Mutations in a nanobody modelled against a TrkA-C domain-containing protein

The target was a TrkA-C domain-containing protein from Thermoanaerobacterium.

Target sequence: MANVDESDDVAKILFEMPVAVGSFVDGKKLKDIEWPHSCLVVGIKRGGKEIIPKGNTKILAGDYIVLLGNEKDVVDIKNNIRKMTEI

Starting nanobody, numbered sequentially: QVQLVETGGGLVQPGGSLKLSCAASGSTSNIILMGWYRQAPGKQRELVATMVLERRIYSEDSVKGRFTISRDNAKNTVYLQMNSLKPEDTAVYYCNADKNPVLDEEYWGQGTQVTVSS

The two are predicted to dock like this:
């Protein structure tokens, strides 16, 4: 049901954002992207496969970026991420 | 600084079980990913299983259904229950902890040998 950690003062959630063909982040290394300070990249889903992210991992179009953030920040995080992952 | 200490390796017959433990000490409050990799002789180190906090599990297909990862954040400890062991599971098993994957803020244990004799 819920995938939020209920034991903390601030609930954290995992969510995924798709990467569009030709977007700013398409083809870039994770470490070379300015990620919002309020989230962490904790996974990449590619072609049904889970990829453990490293700084040198490149994002490709069609990926889903798995993010960890506080529930209260999710709308702002998604807005900032869309600027980089959409055309 | 984070120090990782693995325990629980050893010699076991095919079909047997082992439970690995990895305790983290030092600056442990912001460890996000914690889990296990393995390296067989002459092979590249490969993911076995890792957890994001106590929620999302990433695991290699070859071990699904046989290996179970669990994590006790209060003790900063991750466990790997290995059942139905096969000779191809023979490897050095390394504990890994990561505070921020994008920045490569990861730490490794010394490794513990698992040998499945046939």
């Amino acid at each position: 049901m819920a995938n939020v950690d209920e034991s903390d003062d601030v609930a954290k959630i995992l969510f995924e954002m798709p990467v569009a063909v030709g977007s700013f982040v398409d083809g870039k290394k994770l470490k070379d992207i300015e990620w919002p300070h309020s989230c962490l990249v904790v996974g990449i889903k590619r072609g049904g496969k889970e990829i453990i992210p490293k700084g040198n991992t490149k994002i490709l179009a069609g990926d889903y970026i798995v993010l960890l953030g506080n529930e209260k920040d999710v709308v702002d995080i998604k807005n900032n991420i869309r600027k980089m992952t959409e055309i | 600084q984070v120090q990782l200490v693995e325990t629980g390796g050893g010699l076991v017959q095919p079909g047997g079980s082992l439970k690995l433990s990895c305790a983290a000490s030092g600056s442990t409050s912001n460890i996000i990913l914690m889990g296990w990799y393995r390296q067989a002789p002459g092979k590249q180190r490969e993911l076995v299983a890792t957890m994001v906090l106590e929620r999302r599990i990433y695991s290699e297909d070859s071990v699904k259904g046989r290996f179970t990862i669990s994590r006790d954040n209060a003790k900063n400890t991750v466990y790997l229950q290995m059942n139905s062991l096969k000779p191809e599971d023979t490897a050095v098993y390394y504990c890994n902890a990561d505070k921020n994957p994008v920045l490569d803020e990861e730490y490794w244990g010394q490794g513990t040998q698992v040998t499945v004799s046939s």

All structures and outcomes were computed predictions, with nothing measured in the laboratory.

The first mutant was Ile57Lys+Asp98Asn. Ile57, in the nanobody's CDR2, had no stable target contact, and Asp98, in CDR3, only grazed target Lys54. The pair was predicted to be advantageous and became the current lead. Neither new residue made steady contact, so any benefit was probably indirect: nanobody Glu60 gained a salt bridge to target Lys49, while nanobody Tyr58 shifted toward that lysine.

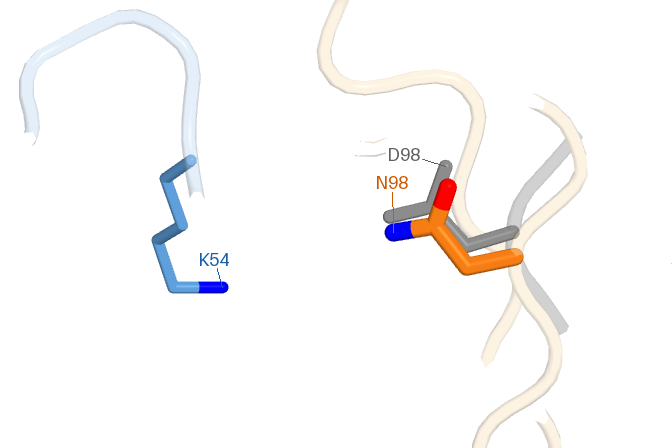
Asp98Asn beside target Lys54, with the old side chain gray, the new one orange and target residues blue. The close-ups each come from a single predicted structure, whose polar contacts are dashed; the text follows the consensus of the predictions, so the two can differ.

In Arg56Ile+Tyr58Asn, the outgoing CDR2 arginine had packed against target Leu14 and Val66 and formed salt bridges with Glu16 and Glu50, close to the like-charged Lys45. The tyrosine had rested on target Lys49 and Glu50. The modelled interaction became much weaker. Ile56 reached only Leu14 and Asn58 only Glu50, and the nanobody's salt bridges to Lys49 disappeared. Losing charge pairs and aromatic surface together may have been costly.

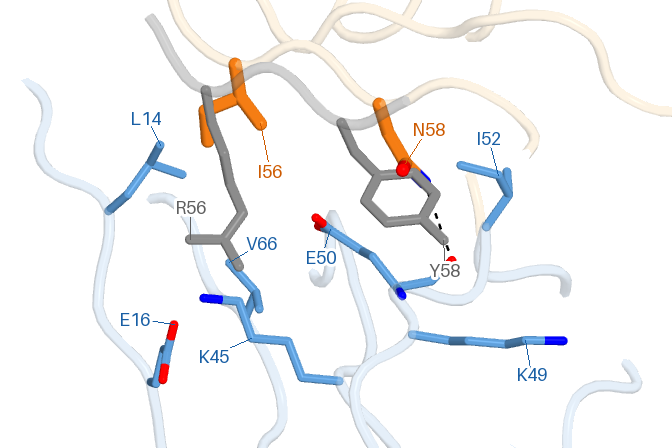
Arg56Ile+Tyr58Asn near target Leu14, Glu16, Lys49, Glu50 and Val66.

Ile32Val+Thr50Trp changed a CDR1 residue lying on target Leu40 and Leu68 and a CDR2 residue lying on Ile52. It was predicted to be tolerated, with little change, and was not carried forward. Val32 kept Leu40 but not Leu68, and Trp50 still met Ile52, its extra bulk finding no new partner.

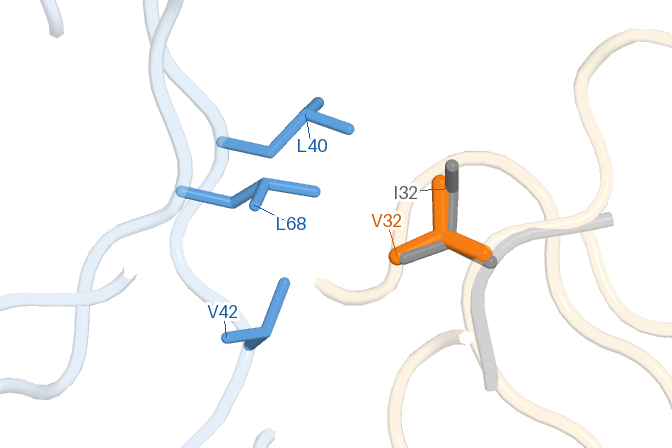
Ile32Val beside target Leu40, Val42 and Leu68.

Val102Met+Asp104Leu altered CDR3, where the valine touched target Leu30, Trp35 and Val41 and both residues hydrogen-bonded to the Gly55 backbone. The calculation disfavored this mutant. Met102 retained the hydrophobic contacts, but both hydrogen bonds were lost and Leu104 had no steady partner. A leucine side chain cannot hydrogen-bond, which plausibly contributed.

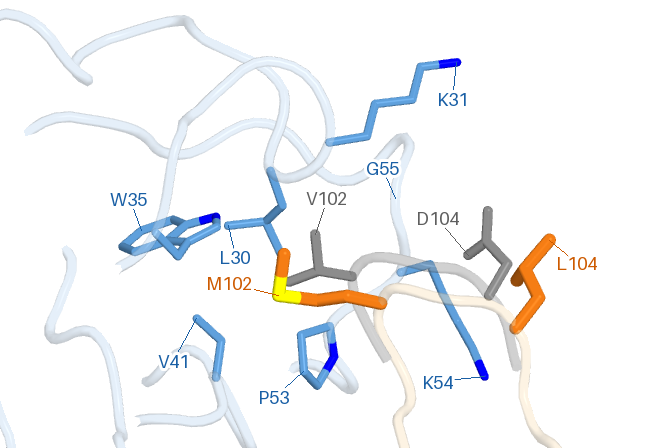
Val102Met+Asp104Leu near target Leu30, Trp35, Val41 and Gly55.

Val52Ile+Arg55Trp replaced a CDR2 valine seated on target Leu14 and Val42 and an arginine hydrogen-bonded to the backbone of target Lys12. The mutant was predicted to bind more weakly. Ile52 kept the same partners, and Trp55 spread over Lys12, Leu14 and Leu68. That packing apparently failed to offset the loss of the hydrogen bond and of the salt bridges to target Lys49.

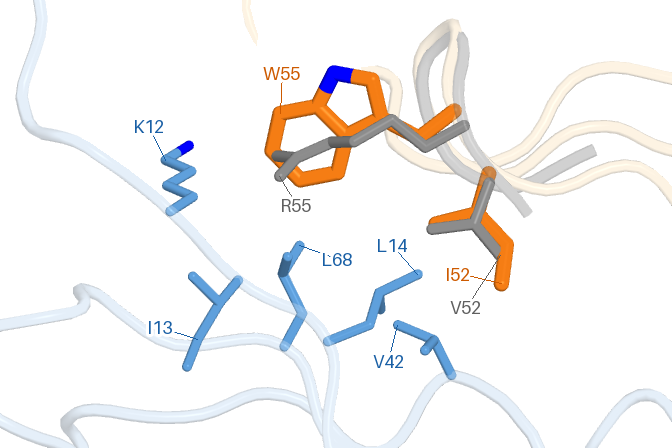
Val52Ile+Arg55Trp beside target Lys12, Leu14, Val42 and Leu68.

Arg56Lys+Pro101Met exchanged the arginine bridging target Glu16 and Glu50, along with a CDR3 proline that lay against target Pro53 and shared a backbone hydrogen bond with Gly55. The pair was predicted to be very damaging. Lys56 held Glu50 and Leu14 but lost Glu16 and Val66, whereas Met101 preserved the proline's contacts and added Val42. Lysine's fewer hydrogen-bond donors or a more flexible CDR3 could have been responsible.

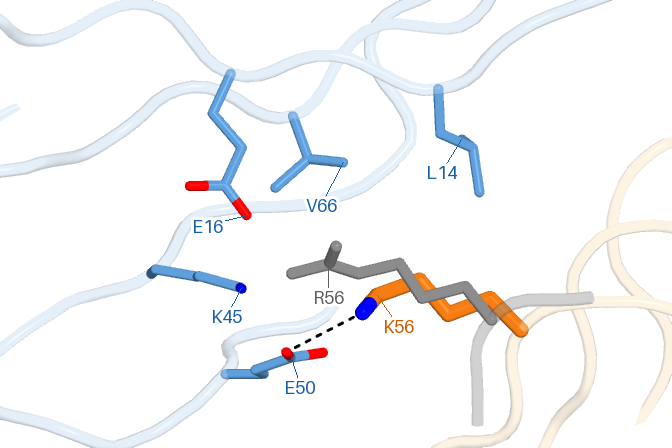
Arg56Lys among target Leu14, Glu16, Lys45, Glu50 and Val66.

Leu53Tyr+Arg56Pro replaced a CDR2 leucine touching target Leu68, together with the same salt-bridging arginine. The modelled interaction grew stronger, making this the current lead. Tyr53 covered both Lys12 and Leu68 of the target, while Pro56 had no steady contact. Nanobody Arg55 left Lys12 to pair with Glu50, near Lys45, and nanobody Lys57 hydrogen-bonded to the Glu50 backbone. Arg56 was thus dispensable here, perhaps because proline reshaped the loop so that its neighbors could take over.

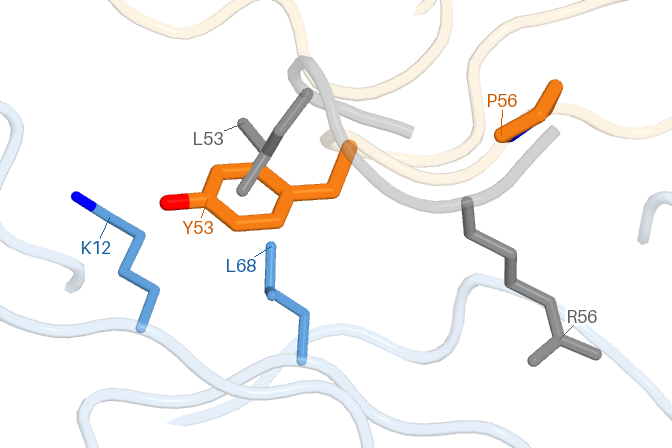
Leu53Tyr+Arg56Pro near target Lys12 and Leu68, with the old nanobody laid onto the new pose.

In Leu33Asn+Lys99Asp, the CDR1 leucine had packed on target Val42 and Ile52, and the CDR3 lysine had brushed Leu40. This mutant was strongly disfavored by the calculation. The nanobody shifted on the target, with Asn33 only skimming Val42 and Pro53 and Asp99 making no lasting contact. A polar amide probably suited this hydrophobic surface poorly, although the charge reversal may also have mattered.

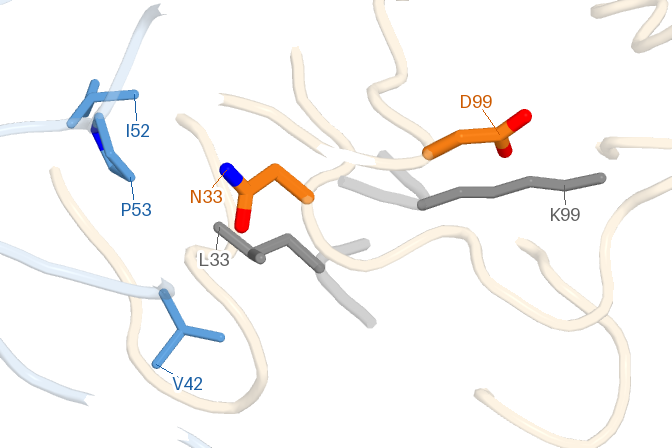
Leu33Asn+Lys99Asp near target Val42, Ile52 and Pro53.

Asn30Phe+Asp104Gln changed a CDR1 residue without a steady partner and the aspartate bonded to target Gly55. Binding was predicted to be much weaker. Phe30 reached target Glu6 and Leu68, and Gln104 leaned on Lys54. However, nanobody residues 101 and 104 lost their hydrogen bonds to Gly55, and nanobody Glu106 its salt bridge to Lys54, suggesting that CDR3 had come loose.

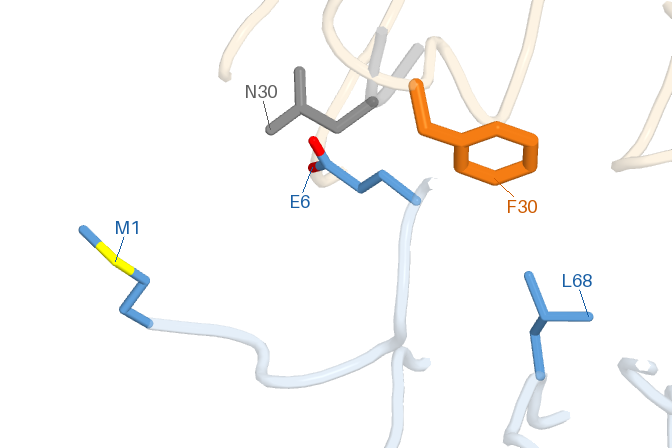
Asn30Phe beside target Met1, Glu6 and Leu68.

Tyr53Leu+Arg55Tyr removed the ring lying on target Lys12 and Leu68 and the arginine that touched Leu14 and paired with Glu50. The change was predicted to be damaging. Leu53 kept both partners, and Tyr55 touched only Leu14. Nanobody Lys57 traded its backbone hydrogen bond for a salt bridge to Glu50, seemingly an inadequate substitute for the earlier arrangement.

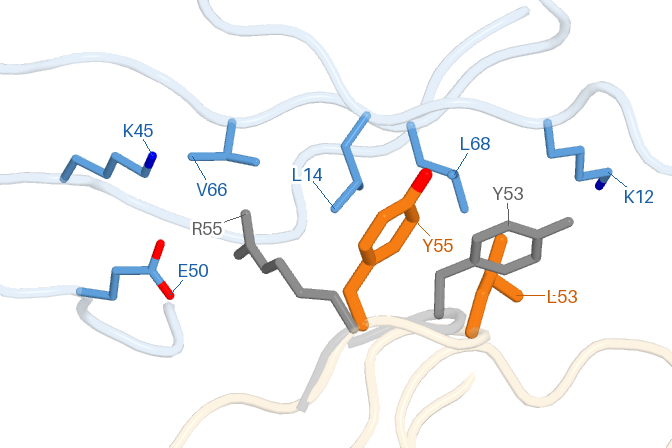
Tyr53Leu+Arg55Tyr near target Lys12, Leu14, Glu50 and Leu68.

Ile32Val+Val102Ala shortened the isoleucine on target Leu40 and Leu68 and the valine then touching Leu30, Lys31, Trp35 and Val41. The mutant was predicted to bind more tightly and became the current lead. Val32 added Val42 to its partners, Ala102 touched only Leu30, and nanobody Leu33 drew back from Val42 and Ile52. These contacts did not readily explain the gain. Ile32Val had earlier appeared in a neutral pair, but neither mutation was tested alone.

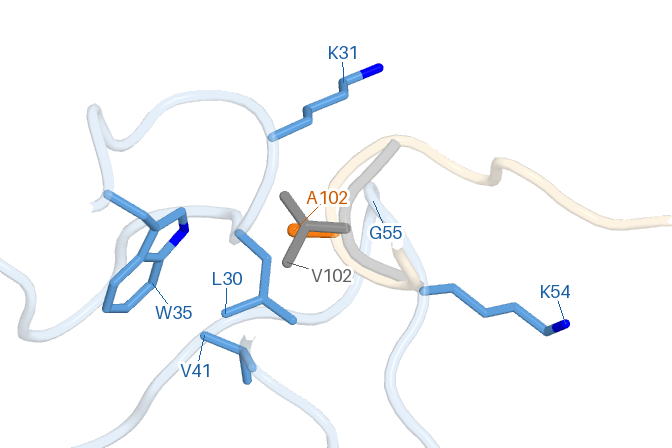
Val102Ala near target Leu30, Lys31, Trp35 and Val41.

Tyr53Thr+Glu106Trp replaced the tyrosine, now spanning target Lys12, Leu14 and Leu68, and the CDR3 glutamate paired with Lys54. The modelled interaction weakened sharply. Thr53 reached only Leu68, and Trp106 merely grazed Ile52, Pro53 and Lys54. Reduced packing and the missing salt bridge were both plausible causes.

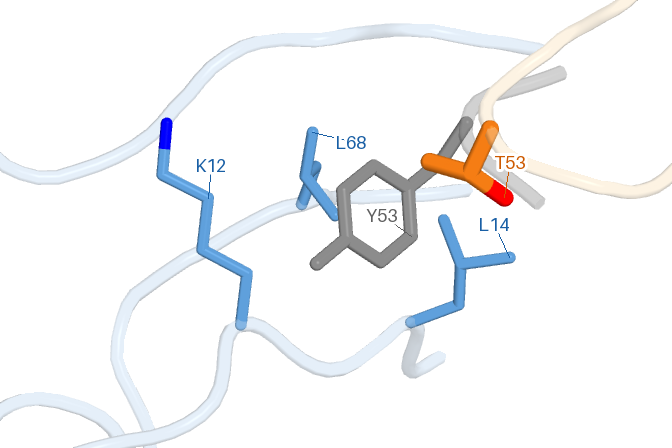
Tyr53Thr beside target Lys12, Leu14 and Leu68.

In Leu33Thr+Arg55Tyr, the leucine had been in light contact with target Val42 and Ile52, and the arginine had paired with Glu50. The calculation heavily disfavored the combination. The nanobody moved, Thr33 had no steady contact, and Tyr55 settled on Leu14. Both polar replacements of Leu33 had now accompanied a displaced pose, hinting that the leucine helped position the nanobody.

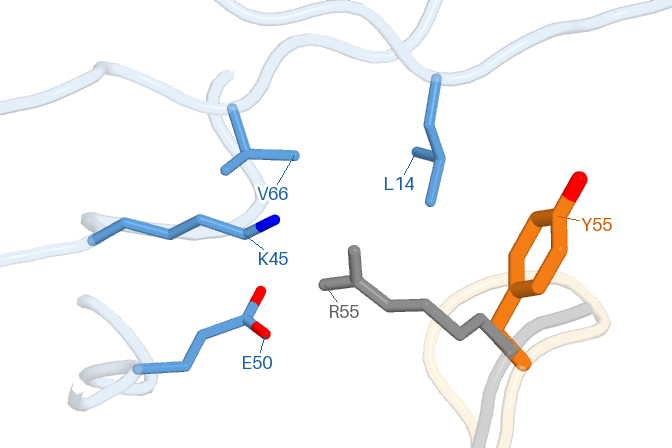
Arg55Tyr near target Leu14, Lys45, Glu50 and Val66.

Tyr53Phe+Asp104Gly removed the hydroxyl from the ring on target Lys12, Leu14 and Leu68, and the side chain bonded to Gly55. Weaker binding was predicted. Phe53 retained the tyrosine's partners while Gly104 lost contact, making the aspartate the likelier source of the decline, though a role for the hydroxyl remained possible.

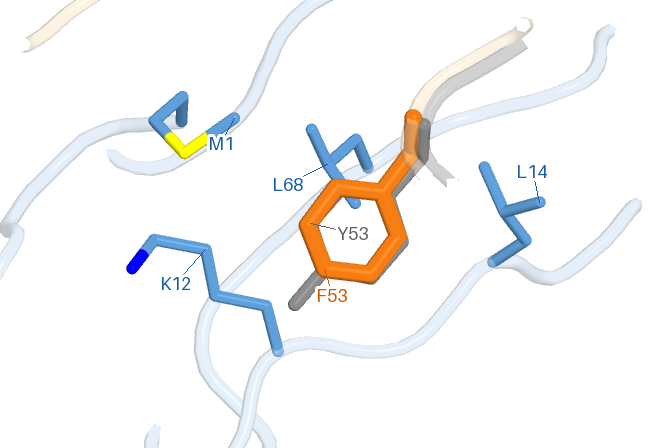
Tyr53Phe beside target Lys12, Leu14 and Leu68.

Tyr53Gln+Arg55Lys altered the same ring and the arginine paired with target Glu50. This pair was predicted to be damaging. Gln53 touched only Leu68, and Lys55 lay on Leu14 without a salt bridge, while nanobody Lys57 again swapped its backbone bond for a charge pair with Glu50. Positive charge alone apparently did not reproduce the arginine's role.

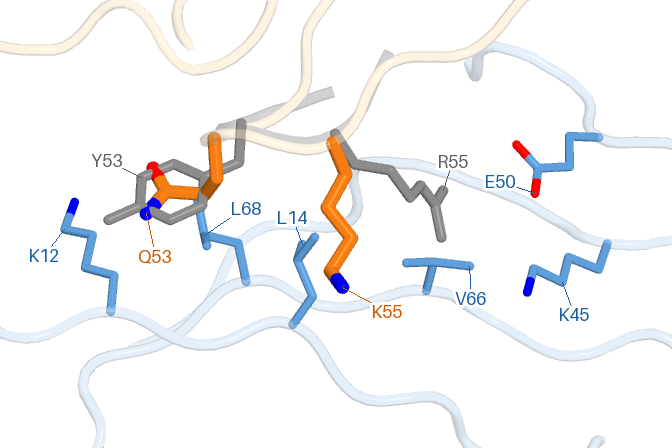
Tyr53Gln+Arg55Lys near target Lys12, Leu14, Glu50 and Leu68.

Arg55Asn+Asp104Asn neutralized the nanobody residues engaging target Glu50 and Gly55. The modelled interaction became far weaker. Asn55 had no stable contact and nanobody Lys57 lost its bond to the Glu50 backbone, whereas Asn104 still bonded to Gly55. This pointed toward position 55, although the aspartate's charge may also have counted.

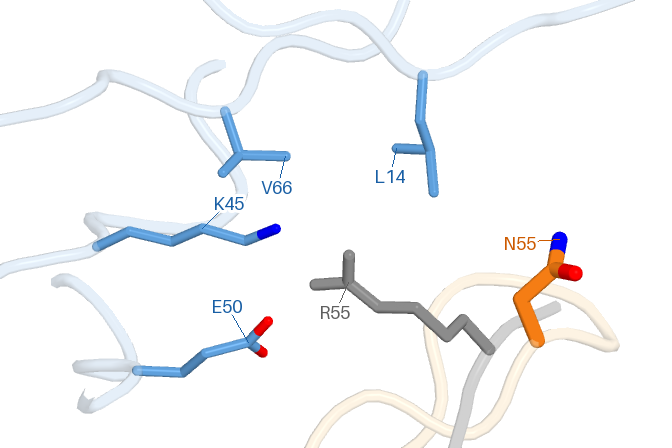
Arg55Asn near target Leu14, Lys45, Glu50 and Val66.

The best design overall was therefore Ile32Val+Leu53Tyr+Arg56Pro+Ile57Lys+Asp98Asn+Val102Ala. It was strongly favored over the starting nanobody by the calculation, and its interface was predicted with confidence.

Final sequence: QVQLVETGGGLVQPGGSLKLSCAASGSTSNIVLMGWYRQAPGKQRELVATMVYERPKYSEDSVKGRFTISRDNAKNTVYLQMNSLKPEDTAVYYCNANKNPALDEEYWGQGTQVTVSS

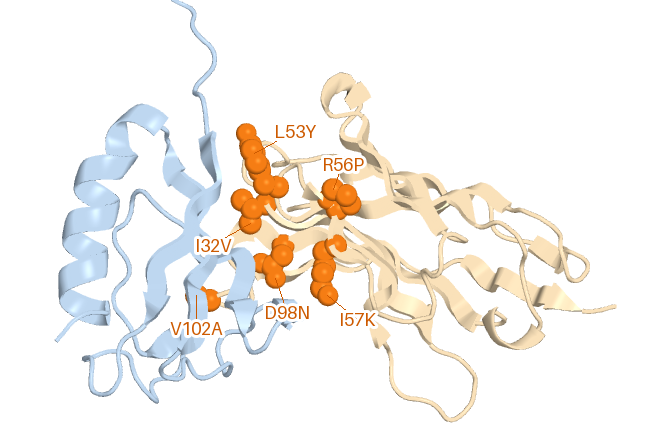
The final complex, with the target pale blue, the nanobody pale orange and side chains differing from the start as orange spheres.

Although mutations always came in pairs, the predictions favored a consistent pattern. The target's hydrophobic strand residues Leu40, Val42, Ile52 and Leu68 were covered largely by compact nanobody side chains, notably Val32, Thr50, Val52 and Asn100, with leucine preferred at 33. A tyrosine at 53 spanned target Lys12, Leu14 and Leu68. Target Glu50 was best served by Arg55 at its side chain and Lys57 at its backbone, with proline between them. In CDR3, Pro101 and Asp104 hydrogen-bonded to target Gly55, Glu106 paired with Lys54, and alanine at 102 sufficed beside Leu30. The predictions argued against polar residues at 33, against replacing Arg55 or Asp104 even with similar residues, and against adding hydrophobic bulk at the expense of hydrogen bonds and salt bridges.